# Redesigning a minibinder for Ulex europaeus lectin 1

Our target is anti-H(O) lectin 1 from Ulex europaeus.

Target sequence: SDDLSFKFKNFSQNGKDLSFQGDASVIETGVLQLNKVGNNLPDETGGIARYIAPIHIWNCNTGEVASFITSFSFFMETSANPKAATDGLTFFLAPPDSPLRRAGGYFGLFEDTKDNDSSYQTVAVEFDTIGSPVNFDDPGFPHIGIDVNRVKSINAERWNKRYGLNNVANVEIIYEASSKTLTASLTYPSDQTSISVTSIVDLKEILPEWVSVGFSGGTYIGRQATHEVLNWYFTSNLINTNS

Starting binder: NDKELKRLERILKRHTKALKKLENASDDGLSEEDKEDKEDRMDFLETAIETIRKRIAAIRASQ

Predicted complex (target, then binder):
């Protein structure tokens, strides 16, 4: 089988096991910071961090598709007006060579000029803090969503006004290959609230056989918030039958 | 600079139209949460518009 598992209790020891695009980096405290903030950053900021090794997510010879489980904690903070903190972050699966694209509400994964294009070959779970009015048909409220090749989620759940500013969020994402079900769950341990979104996603119809997995996030012009991942566990299982 | 100026002017026009649409929309029937979301979206656009105008002015002053 082509199983893969990895765990980052924090990122201080293993920055070399990640690759980075754009503004993403591991800061001195061992936190994965997806974008920059600062008084002299007048434009959008955004970045991507990927696990260094590709994942065998499906096999064209057998038709088998991997199941996976991933979990992580994230944190969003601003020293400015908390209501103005935008735009959010994603966990994604995409081609290992996919480029960094537009930041802000496009999360570094999509372009502002090209919507719903199968050439993206991207599946993402977004944690969107604004419901940006500058994106293609994005809902007008903060939400957790499942994205397939476009920023408008195929299914989304309203994320209430406690959408994680200055609170640690715990996320679990489970893909069950047998049912083609992708489920993302977010829990705030501080008050035990929980939100989930589920959709049918046929990974082999969307993704190449080998993908990278990672995080993306950032801000739109005029905004400043951090989007930080604190830890990360991932495991996938792909059965390769040799008989 | 000319490509960047054209891009910023196009975006400025788009955002100004979007803000006007939100300002003109009725609040009738909106929950308190919906009103807060609308205010956040208007603030988002106002901030972007202000920043873009400053960028355009700076580019023109440098020419």
């Amino acid at each position: 089988s082509d199983d893969l598992s990895f765990k980052f209790k924090n990122f201080s020891q293993n920055g070399k096991d990640l690759s980075f695009q754009g503004d993403a980096s591991v800061i001195e405290t061992g936190v994965l910071q997806l974008n920059k903030v600062g008084n002299n950053l007048p434009d959008e900021t955004g970045g991507i961090a990927r696990y260094i090794a590709p994942i065998h997510i499906w096999n064209c010879n057998t038709g088998e598709v991997a199941s996976f489980i991933t979990s992580f904690s994230f944190f969003m903070e601003t020293s400015a007006n908390p209501k103005a903190a935008t735009d959010g972050l994603t966990f994604f699966l995409a081609p290992p060579d996919s480029p960094l694209r537009r930041a802000g509400g496009y999360f570094g994964l999509f372009e502002d000029t090209k919507d719903n294009d199968s050439s993206y070959q991207t599946v993402a779970v977004e944690f969107d803090t604004i419901g940006s009015p500058v994106n293609f048909d994005d809902p007008g409220f903060p939400h957790i969503g499942i994205d397939v090749n476009r920023v408008k989620s195929i299914n989304a759940e309203r994320w209430n006004k406690r959408y994680g500013l200055n609170n640690v969020a715990n996320v679990e994402i489970i893909y069950e290959a047998s049912s083609k079900t992708l489920t993302a769950s977010l829990t705030y341990p501080s008050d035990q609230t929980s939100i989930s979104v589920t959709s049918i996603v046929d990974l082999k119809e969307i993704l190449p056989e080998w993908v990278s997995v990672g995080f993306s996030g950032g801000t739109y012009i005029g905004r400043q918030a951090t989007h930080e991942v604190l830890n990360w566990y991932f495991t996938s299982n792909l059965i390769n039958t040799n008989s | 600079n000319d490509k960047e100026l054209k891009r910023l002017e196009r975006i400025l026009k788009r955002h100004t139209k979007a803000l006007k649409k939100l300002e003109n929309a009725s609040d009738d029937g909106l929950s308190e949460e919906d009103k807060e979301d609308k205010e956040d979206r208007m603030d988002f656009l106002e901030t972007a518009i202000e920043t873009i105008r400053k960028r355009i002015a700076a580019i023109r002053a440098s020419q």

Every structure and effect we discuss comes from computer prediction rather than measurement, and real binding may differ.

## 1. His15 to Val, Asp43 to Gln

With the starting binder as our template, we change His15 to Val and Asp43 to Gln. The predicted effect is strongly negative. His15, on the first helix, lies against the target's Val134 and hydrogen bonds to its Tyr220; valine still touches Tyr220 but cannot make that bond. On the second helix, neutral glutamine gives up the salt bridge to target Arg223. Either polar loss could be responsible.

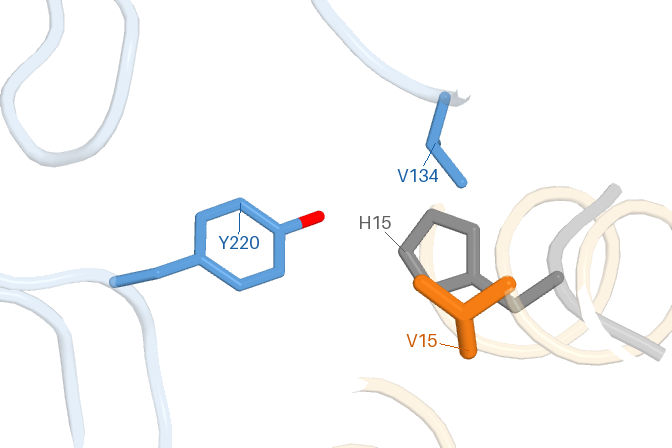
Here is His15 to Val beside target Val134 and Tyr220, with the old side chain gray, the new one orange and the target's residues blue. In every panel, a dashed line is a polar contact in that particular model; the text goes by what most predictions agree on, which may be fewer bonds.

## 2. Arg14 to Ile, Glu33 to His, Thr47 to Asn

This mutant combines Arg14 to Ile, Glu33 to His and Thr47 to Asn, and is predicted to diminish binding greatly. Ile14 settles against target Val134, and Asn47 stays on target Gly222. His33 hydrogen bonds to the lectin's Arg158 and Asn160, but the salt bridge to Arg158 is gone. That lost charge pairing may matter, as may the binder's Phe44 slipping off target Pro133.

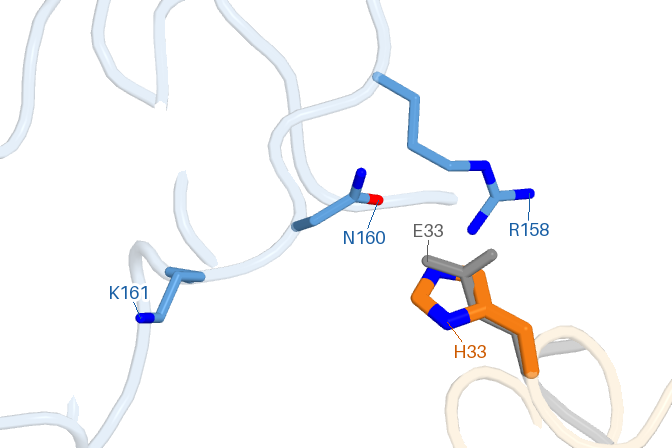
Glu33 to His is shown with target Arg158, Asn160 and Lys161.

## 3. Asp37 to Tyr, Phe44 to Ile, Leu45 to Val

Now take Asp37 to Tyr, Phe44 to Ile and Leu45 to Val, all on the second helix. The modelled interface deteriorates. Phe44 occupies a pocket whose lining includes target Thr86, Asp87, Ile130, Tyr220 and Arg223. Isoleucine reaches less of it, and the binder shifts, suggesting that a branched chain is a poor substitute for the ring. Tyr37 also trades a salt bridge with target Arg158 for contact with Pro142, while Val45 remains on target Pro133.

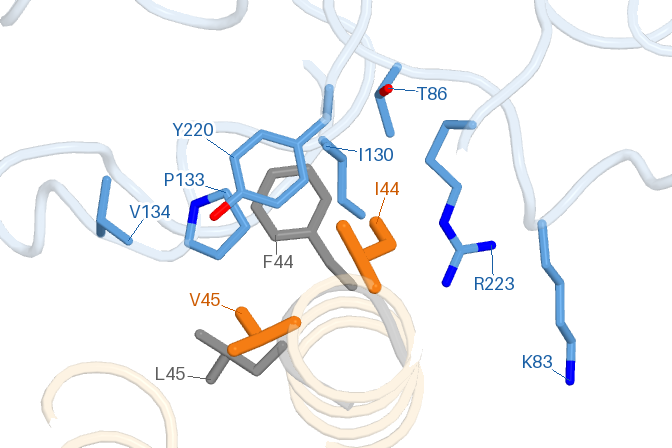
Phe44 to Ile and Leu45 to Val appear among target Thr86, Ile130, Pro133, Tyr220 and Arg223.

## 4. Phe44 to Tyr, Thr47 to Val

What about Phe44 to Tyr with Thr47 to Val? The pair is predicted to be neutral, so we keep our template. Tyrosine fills much the same pocket and adds a hydrogen bond to target Asp87, with no evident net gain. Valine, similar in shape to threonine, still rests on target Gly222. Preserving shape seems to be enough here.

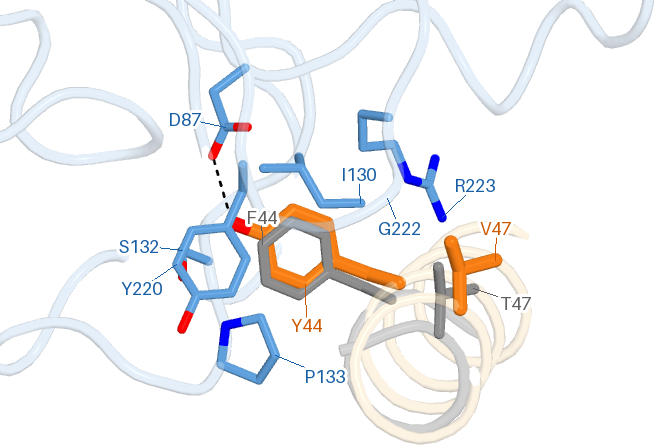
We see Phe44 to Tyr and Thr47 to Val with target Asp87, Tyr220 and Gly222.

## 5. Arg14 to Trp, Glu36 to Asp, Leu45 to Val

Together, Arg14 to Trp, Glu36 to Asp and Leu45 to Val are predicted to be deleterious. Where arginine only grazes target Val134, tryptophan leans on it and bonds to its backbone. Position 36 has no lasting partner either way, and Val45 keeps target Pro133. The cost may lie elsewhere, since the binder's Phe44 and Ala48 lose touch with target Val134 and Tyr220, respectively.

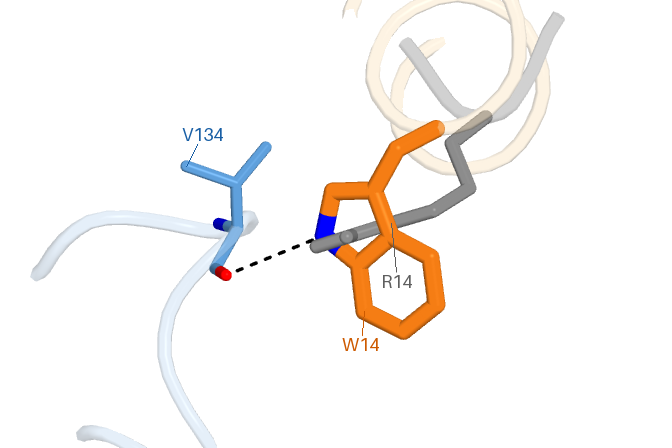
Arg14 to Trp is drawn next to target Val134.

## 6. Arg41 to Glu, Phe44 to Asp, Thr51 to Met

Next come Arg41 to Glu, Phe44 to Asp and Thr51 to Met, which are predicted to diminish binding severely. In the template, these positions meet the lectin's Pro133 and Gly140, its pocket, and its Ile221, in that order. The mutant cannot be placed reliably, so we have no new contacts to read. Putting a small, charged group where an aromatic ring sits is a plausible problem, but we cannot separate it from the other mutations.

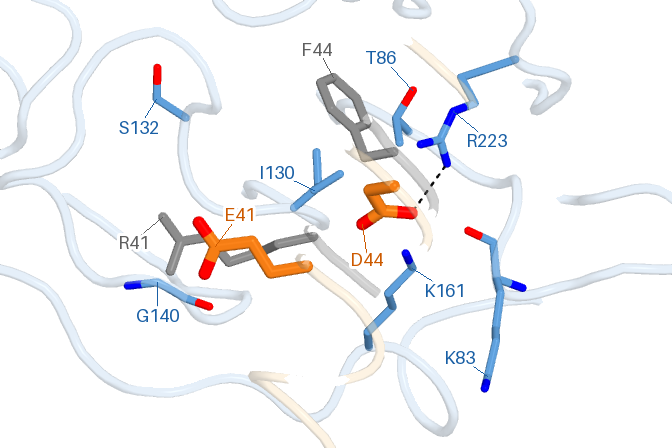
Phe44 to Asp and Arg41 to Glu are pictured with target Thr86, Ile130, Gly140 and Arg223.

## 7. Arg41 to Trp, Phe44 to His

With Arg41 to Trp and Phe44 to His, the modelled interface deteriorates sharply. The binder changes position, and Trp41 spreads along the target loop from Ile130 to Phe136. His44 keeps the lectin's Thr86, Ile130 and Tyr220 but loses other pocket residues, including Asp87 and Arg223. A smaller, more polar ring may fill this site poorly, although the tryptophan clouds that reading.

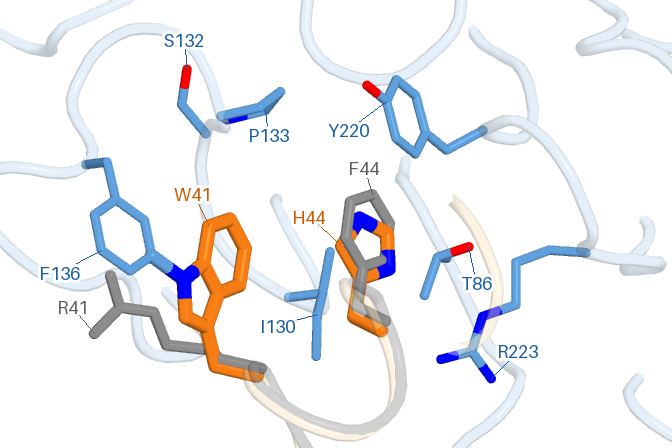
This view shows Phe44 to His and Arg41 to Trp with target Thr86, Ile130, Phe136 and Tyr220.

## 8. Arg7 to Asp, His15 to Trp, Arg55 to Asn

We turn to Arg7 to Asp, His15 to Trp and Arg55 to Asn. The combination is predicted to be highly deleterious. In principle, Asp7 could relieve a repulsion from target Arg102. However, the other mutations replace the residues that bond to target Tyr220 and Asp43, and tryptophan may be too bulky at position 15. No dependable binding arrangement emerges, so these remain guesses.

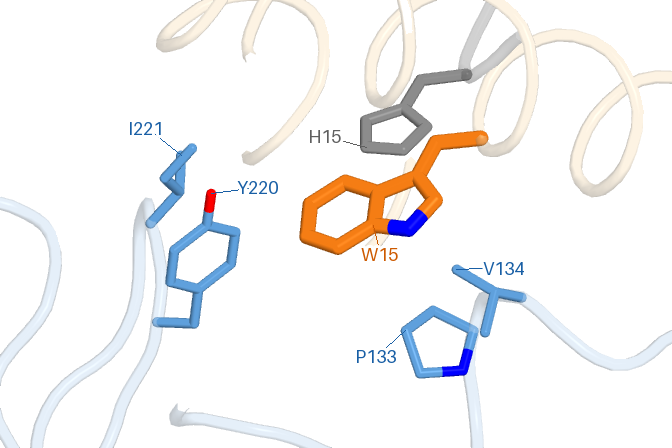
His15 to Trp is displayed with target Pro133, Val134, Tyr220 and Ile221.

## 9. Asp37 to Asn, Arg55 to Met

Changing Asp37 to Asn and Arg55 to Met is predicted to boost binding. Asn37 stays against target Phe141 but drops the salt bridge to Arg158. Met55 gives up a salt bridge with target Asp43 and instead lies against that residue and Pro42. The binder's Thr47 also gains a hydrogen bond to target Arg223.

Exposed salt bridges compete with water, so a flexible, nonpolar chain against proline may be a good trade. Both mutations enter the template.

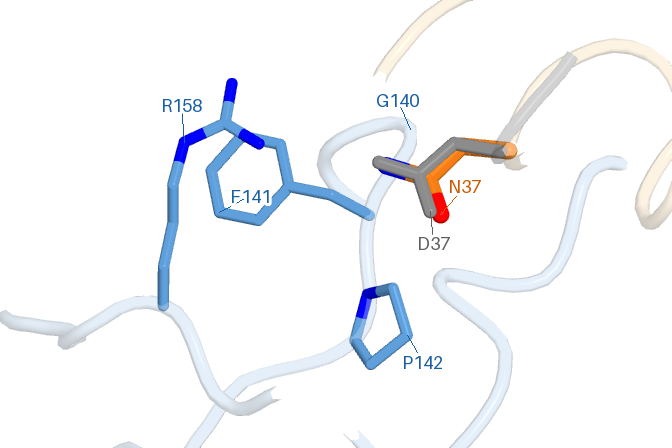
Asp37 to Asn appears alongside target Gly140, Phe141, Pro142 and Arg158.

## 10. Glu33 to Trp, Asn37 to Tyr, Met55 to Asn

For Glu33 to Trp, Asn37 to Tyr and Met55 to Asn, the predicted effect is slightly negative. Trp33 exchanges the salt bridge with target Arg158 for packing against Asn160 and Arg162, and Tyr37 reaches target Pro142 as well as Phe141. The short, polar Asn55 hardly reaches target Pro42. Perhaps the added aromatic contacts offset most of what is lost.

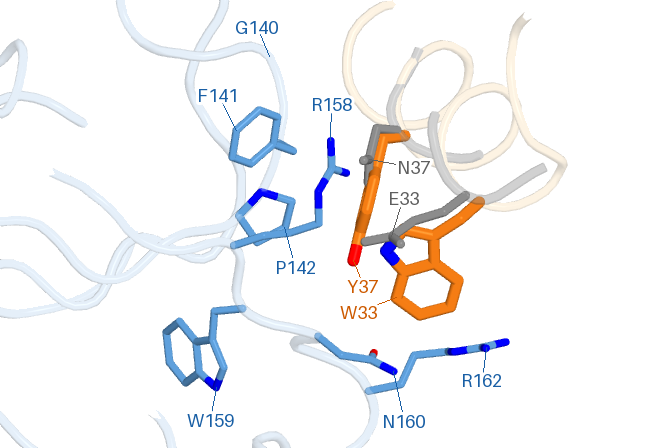
Asn37 to Tyr and Glu33 to Trp are shown with target Phe141, Pro142, Arg158, Asn160 and Arg162.

## 11. Arg41 to Trp, Asp43 to Glu, Leu45 to Ile

Now consider Arg41 to Trp, Asp43 to Glu and Leu45 to Ile. The modelled interface improves. Trp41 leaves target Pro133, nestles among Ile130, Gly131, Phe136, Pro139 and Gly140, and bonds to the Phe136 backbone. Ile45 also switches from Pro133 to Phe136, joined by the binder's Arg14, His15 and Ala18. Glu43 preserves the salt bridge to target Arg223.

This cluster around Phe136 may explain the gain, and we carry all three mutations forward. Since tryptophan is accommodated here with Phe44 intact, histidine looks the likelier culprit in mutant 7.

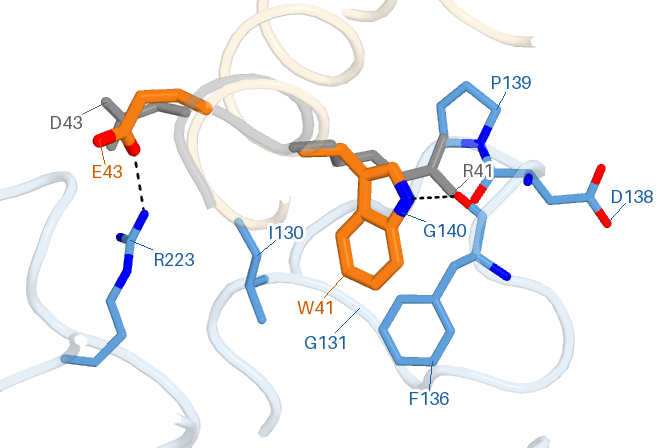
Arg41 to Trp and Asp43 to Glu are drawn with target Ile130, Phe136, Pro139 and Arg223.

## 12. Phe44 to Ala, Thr51 to Val, Met55 to Leu

The mutations Phe44 to Ala, Thr51 to Val and Met55 to Leu are predicted to diminish binding drastically. Alanine retains only Tyr220 of the lectin's pocket, probably leaving much of it empty. Val51 loses target Gly222, and Leu55 touches target Pro42 in place of Asp43. The first helix also lets go of target Phe136. The missing ring is our leading suspect, though it is not tested alone.

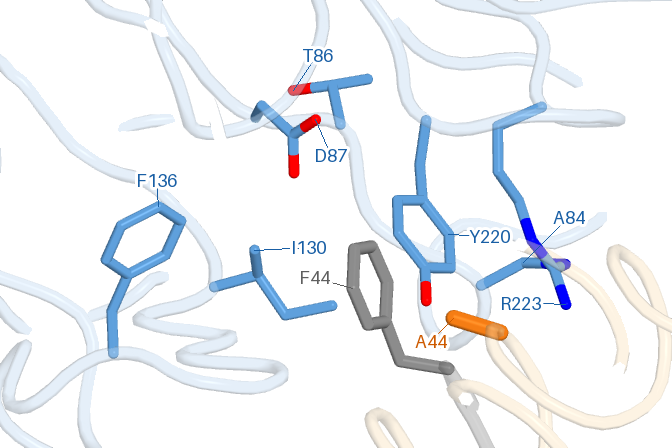
Phe44 to Ala is seen amid target Thr86, Asp87, Ile130, Tyr220 and Arg223.

## 13. Leu22 to Met, Thr51 to Ser, Ile52 to Leu

Here we have Leu22 to Met, Thr51 to Ser and Ile52 to Leu, and the predicted effect is negative. Met22 stays on target Pro139 while moving from Asp137 to Asp138, and Leu52 keeps target Ile221. Ser51 also holds Ile221 but loses the lectin's Pro42 and Gly222. Serine lacks threonine's methyl group, so the cost may reflect a looser fit there.

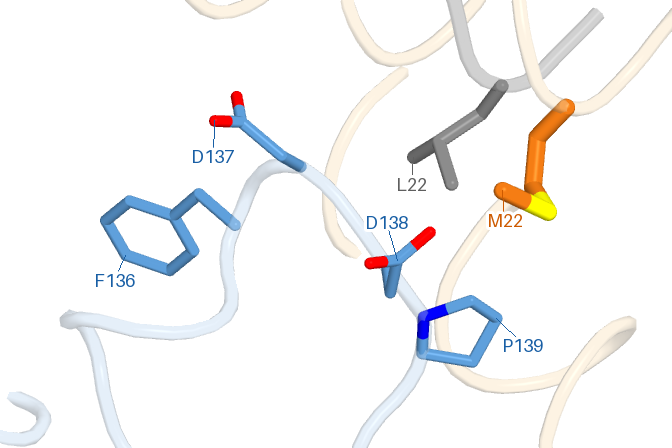
Leu22 to Met is pictured by target Phe136, Asp137, Asp138 and Pro139.

## 14. Arg14 to Lys, Lys38 to Tyr, Thr51 to Ser

A mutant carrying Arg14 to Lys, Lys38 to Tyr and Thr51 to Ser is predicted to be strongly deleterious. Lys14 keeps the charge but moves from target Phe136 to Asn135. Tyr38 loses lysine's contact with target Pro139 and finds no stable replacement, while Ser51 only brushes threonine's former partners. Packing seems to loosen at several places at once.

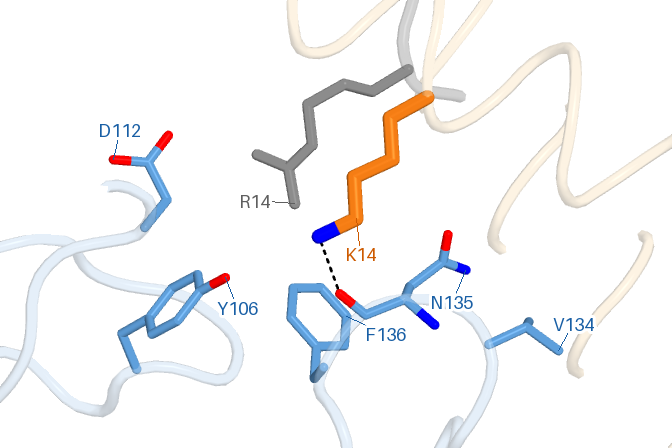
Arg14 to Lys is shown near target Val134, Asn135 and Phe136.

## 15. Ile11 to Asp, Asn37 to Ser, Ala48 to Ile

What happens with Ile11 to Asp, Asn37 to Ser and Ala48 to Ile? The modelled interface deteriorates badly. Unlike the loosely engaged isoleucine, Asp11 bonds to target Arg102 and Tyr220, but it also sits near the lectin's acidic Glu44 and Asp112. Ser37 loses target Phe141, and Ile48 meets target Ile221 in place of Tyr220. The whole binder shifts, possibly through charge repulsion or crowding at position 48.

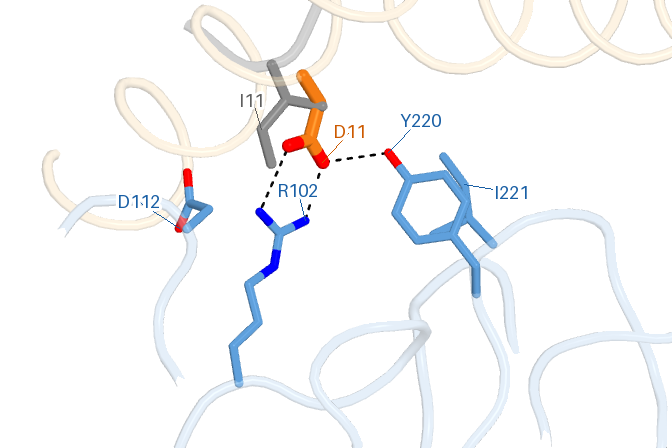
Ile11 to Asp appears with target Arg102, Asp112, Tyr220 and Ile221.

## 16. Asp40 to Phe, Trp41 to His, Thr51 to Leu

We move on to Asp40 to Phe, Trp41 to His and Thr51 to Leu, whose predicted effect is very negative. Phe40 touches target Lys83 and Ile130 at the price of a salt bridge with Lys161. His41 bonds to the target backbone at Ile130 and Gly131 but loses Phe136, as does the first helix. Leu51 swaps target Pro42 and Gly222 for target Leu41. The new contacts apparently cannot make up for those surrendered.

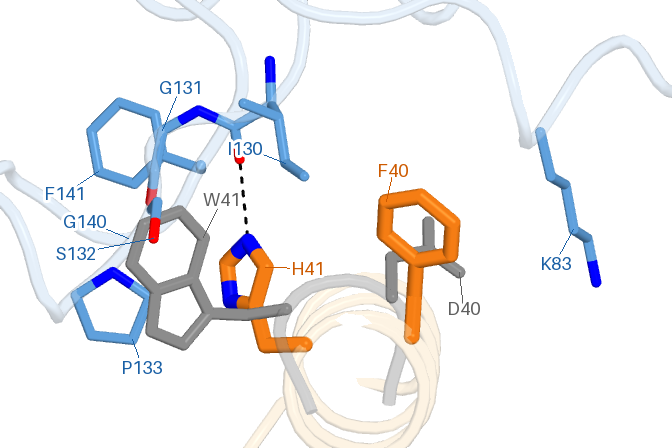
Trp41 to His and Asp40 to Phe are displayed with target Lys83, Ile130, Gly131 and Pro133.

## 17. His15 to Asp, Trp41 to Arg, Lys54 to Gln

Taken together, His15 to Asp, Trp41 to Arg and Lys54 to Gln are predicted to be beneficial. Asp15 moves from target Phe136 to Val134 and keeps the hydrogen bond to Tyr220, which valine cannot make. The restored Arg41 returns to target Pro133 and bonds to the Gly131 backbone. Gln54 releases target Leu41, while the binder's Ile11 closes onto target Arg102 and Ile221.

So the Phe136 cluster appears dispensable, perhaps because the first helix now seats better. This mutant becomes the template.

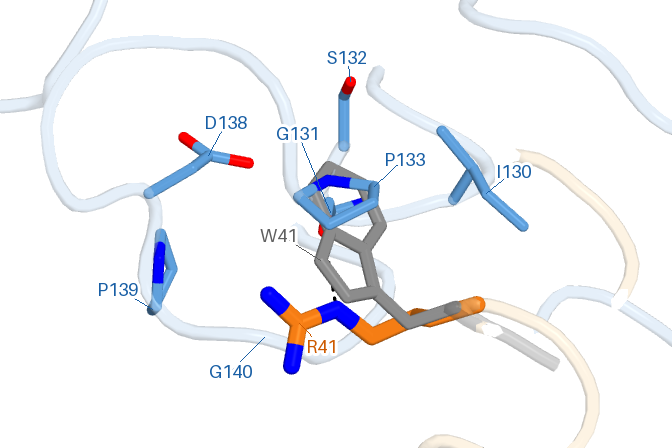
Trp41 to Arg is drawn with target Gly131, Pro133, Pro139 and Gly140.

## 18. Asp2 to Glu, Asp40 to Ala, Glu43 to Asp

Changing Asp2 to Glu, Asp40 to Ala and Glu43 to Asp is predicted to be neutral, and the template stands. Neither residue at position 2 engages the lectin consistently. Ala40 loses the salt bridge to target Lys161, while the binder's Asp43 forms one with target Arg223, which glutamate only skims in this template. The loss and gain may roughly cancel.

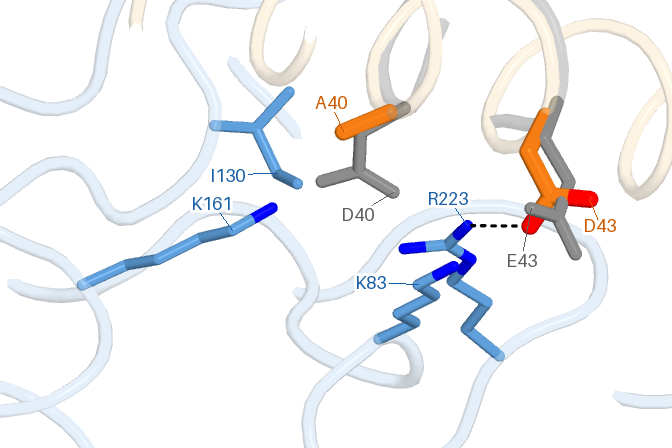
Asp40 to Ala and Glu43 to Asp are seen with target Lys83, Ile130, Lys161 and Arg223.

## What this lectin wants from a binder

Our best design is mutant 17, whose interface is confidently modelled and predicted to be far better than the starting one. It carries His15 to Asp, Asp37 to Asn, Asp43 to Glu, Leu45 to Ile, Lys54 to Gln and Arg55 to Met.

Final sequence: NDKELKRLERILKRDTKALKKLENASDDGLSEEDKENKEDRMEFIETAIETIRQMIAAIRASQ

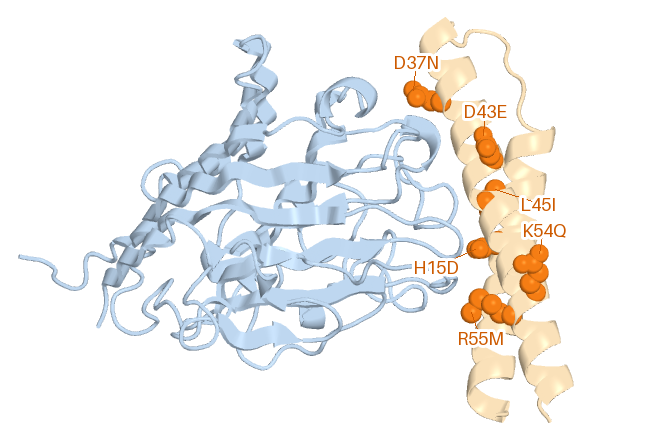
The whole complex shows the target in pale blue and the binder in pale orange, with side chains that differ from the start as orange spheres.

Because mutations always come in groups, our lessons about single positions are inferences. Above all, the predictions favor a large aromatic ring at binder position 44, phenylalanine or tyrosine, in the pocket formed by target Thr86, Ile130, Tyr220 and Arg223. Nearby, they favor a compact hydrogen bonding partner for Tyr220 at position 15, aspartate or histidine, and a close fit of the binder's Ala48 and Thr51 against the target loop from Tyr220 to Gly222.

Around that center, they favor arginine or tryptophan at 41 and isoleucine at 45 against the target loop spanning Ile130 to Gly140, asparagine at 37 on target Phe141, and methionine at 55 by target Pro42 and Asp43. The best design also keeps Ile11 against target Ile221, Arg14 bonded to target Tyr106 and Asp112, and acidic residues facing target Arg158, Lys161 and Arg162, although individual salt bridges can be traded away.

The predictions argue against small or charged residues at 44, valine or tryptophan at 15, an acid at 11, extra bulk at 48, and the replacements tried for Arg14 and Thr51. They favor adding contacts at the edges only while the aromatic center and its close neighbors stay seated.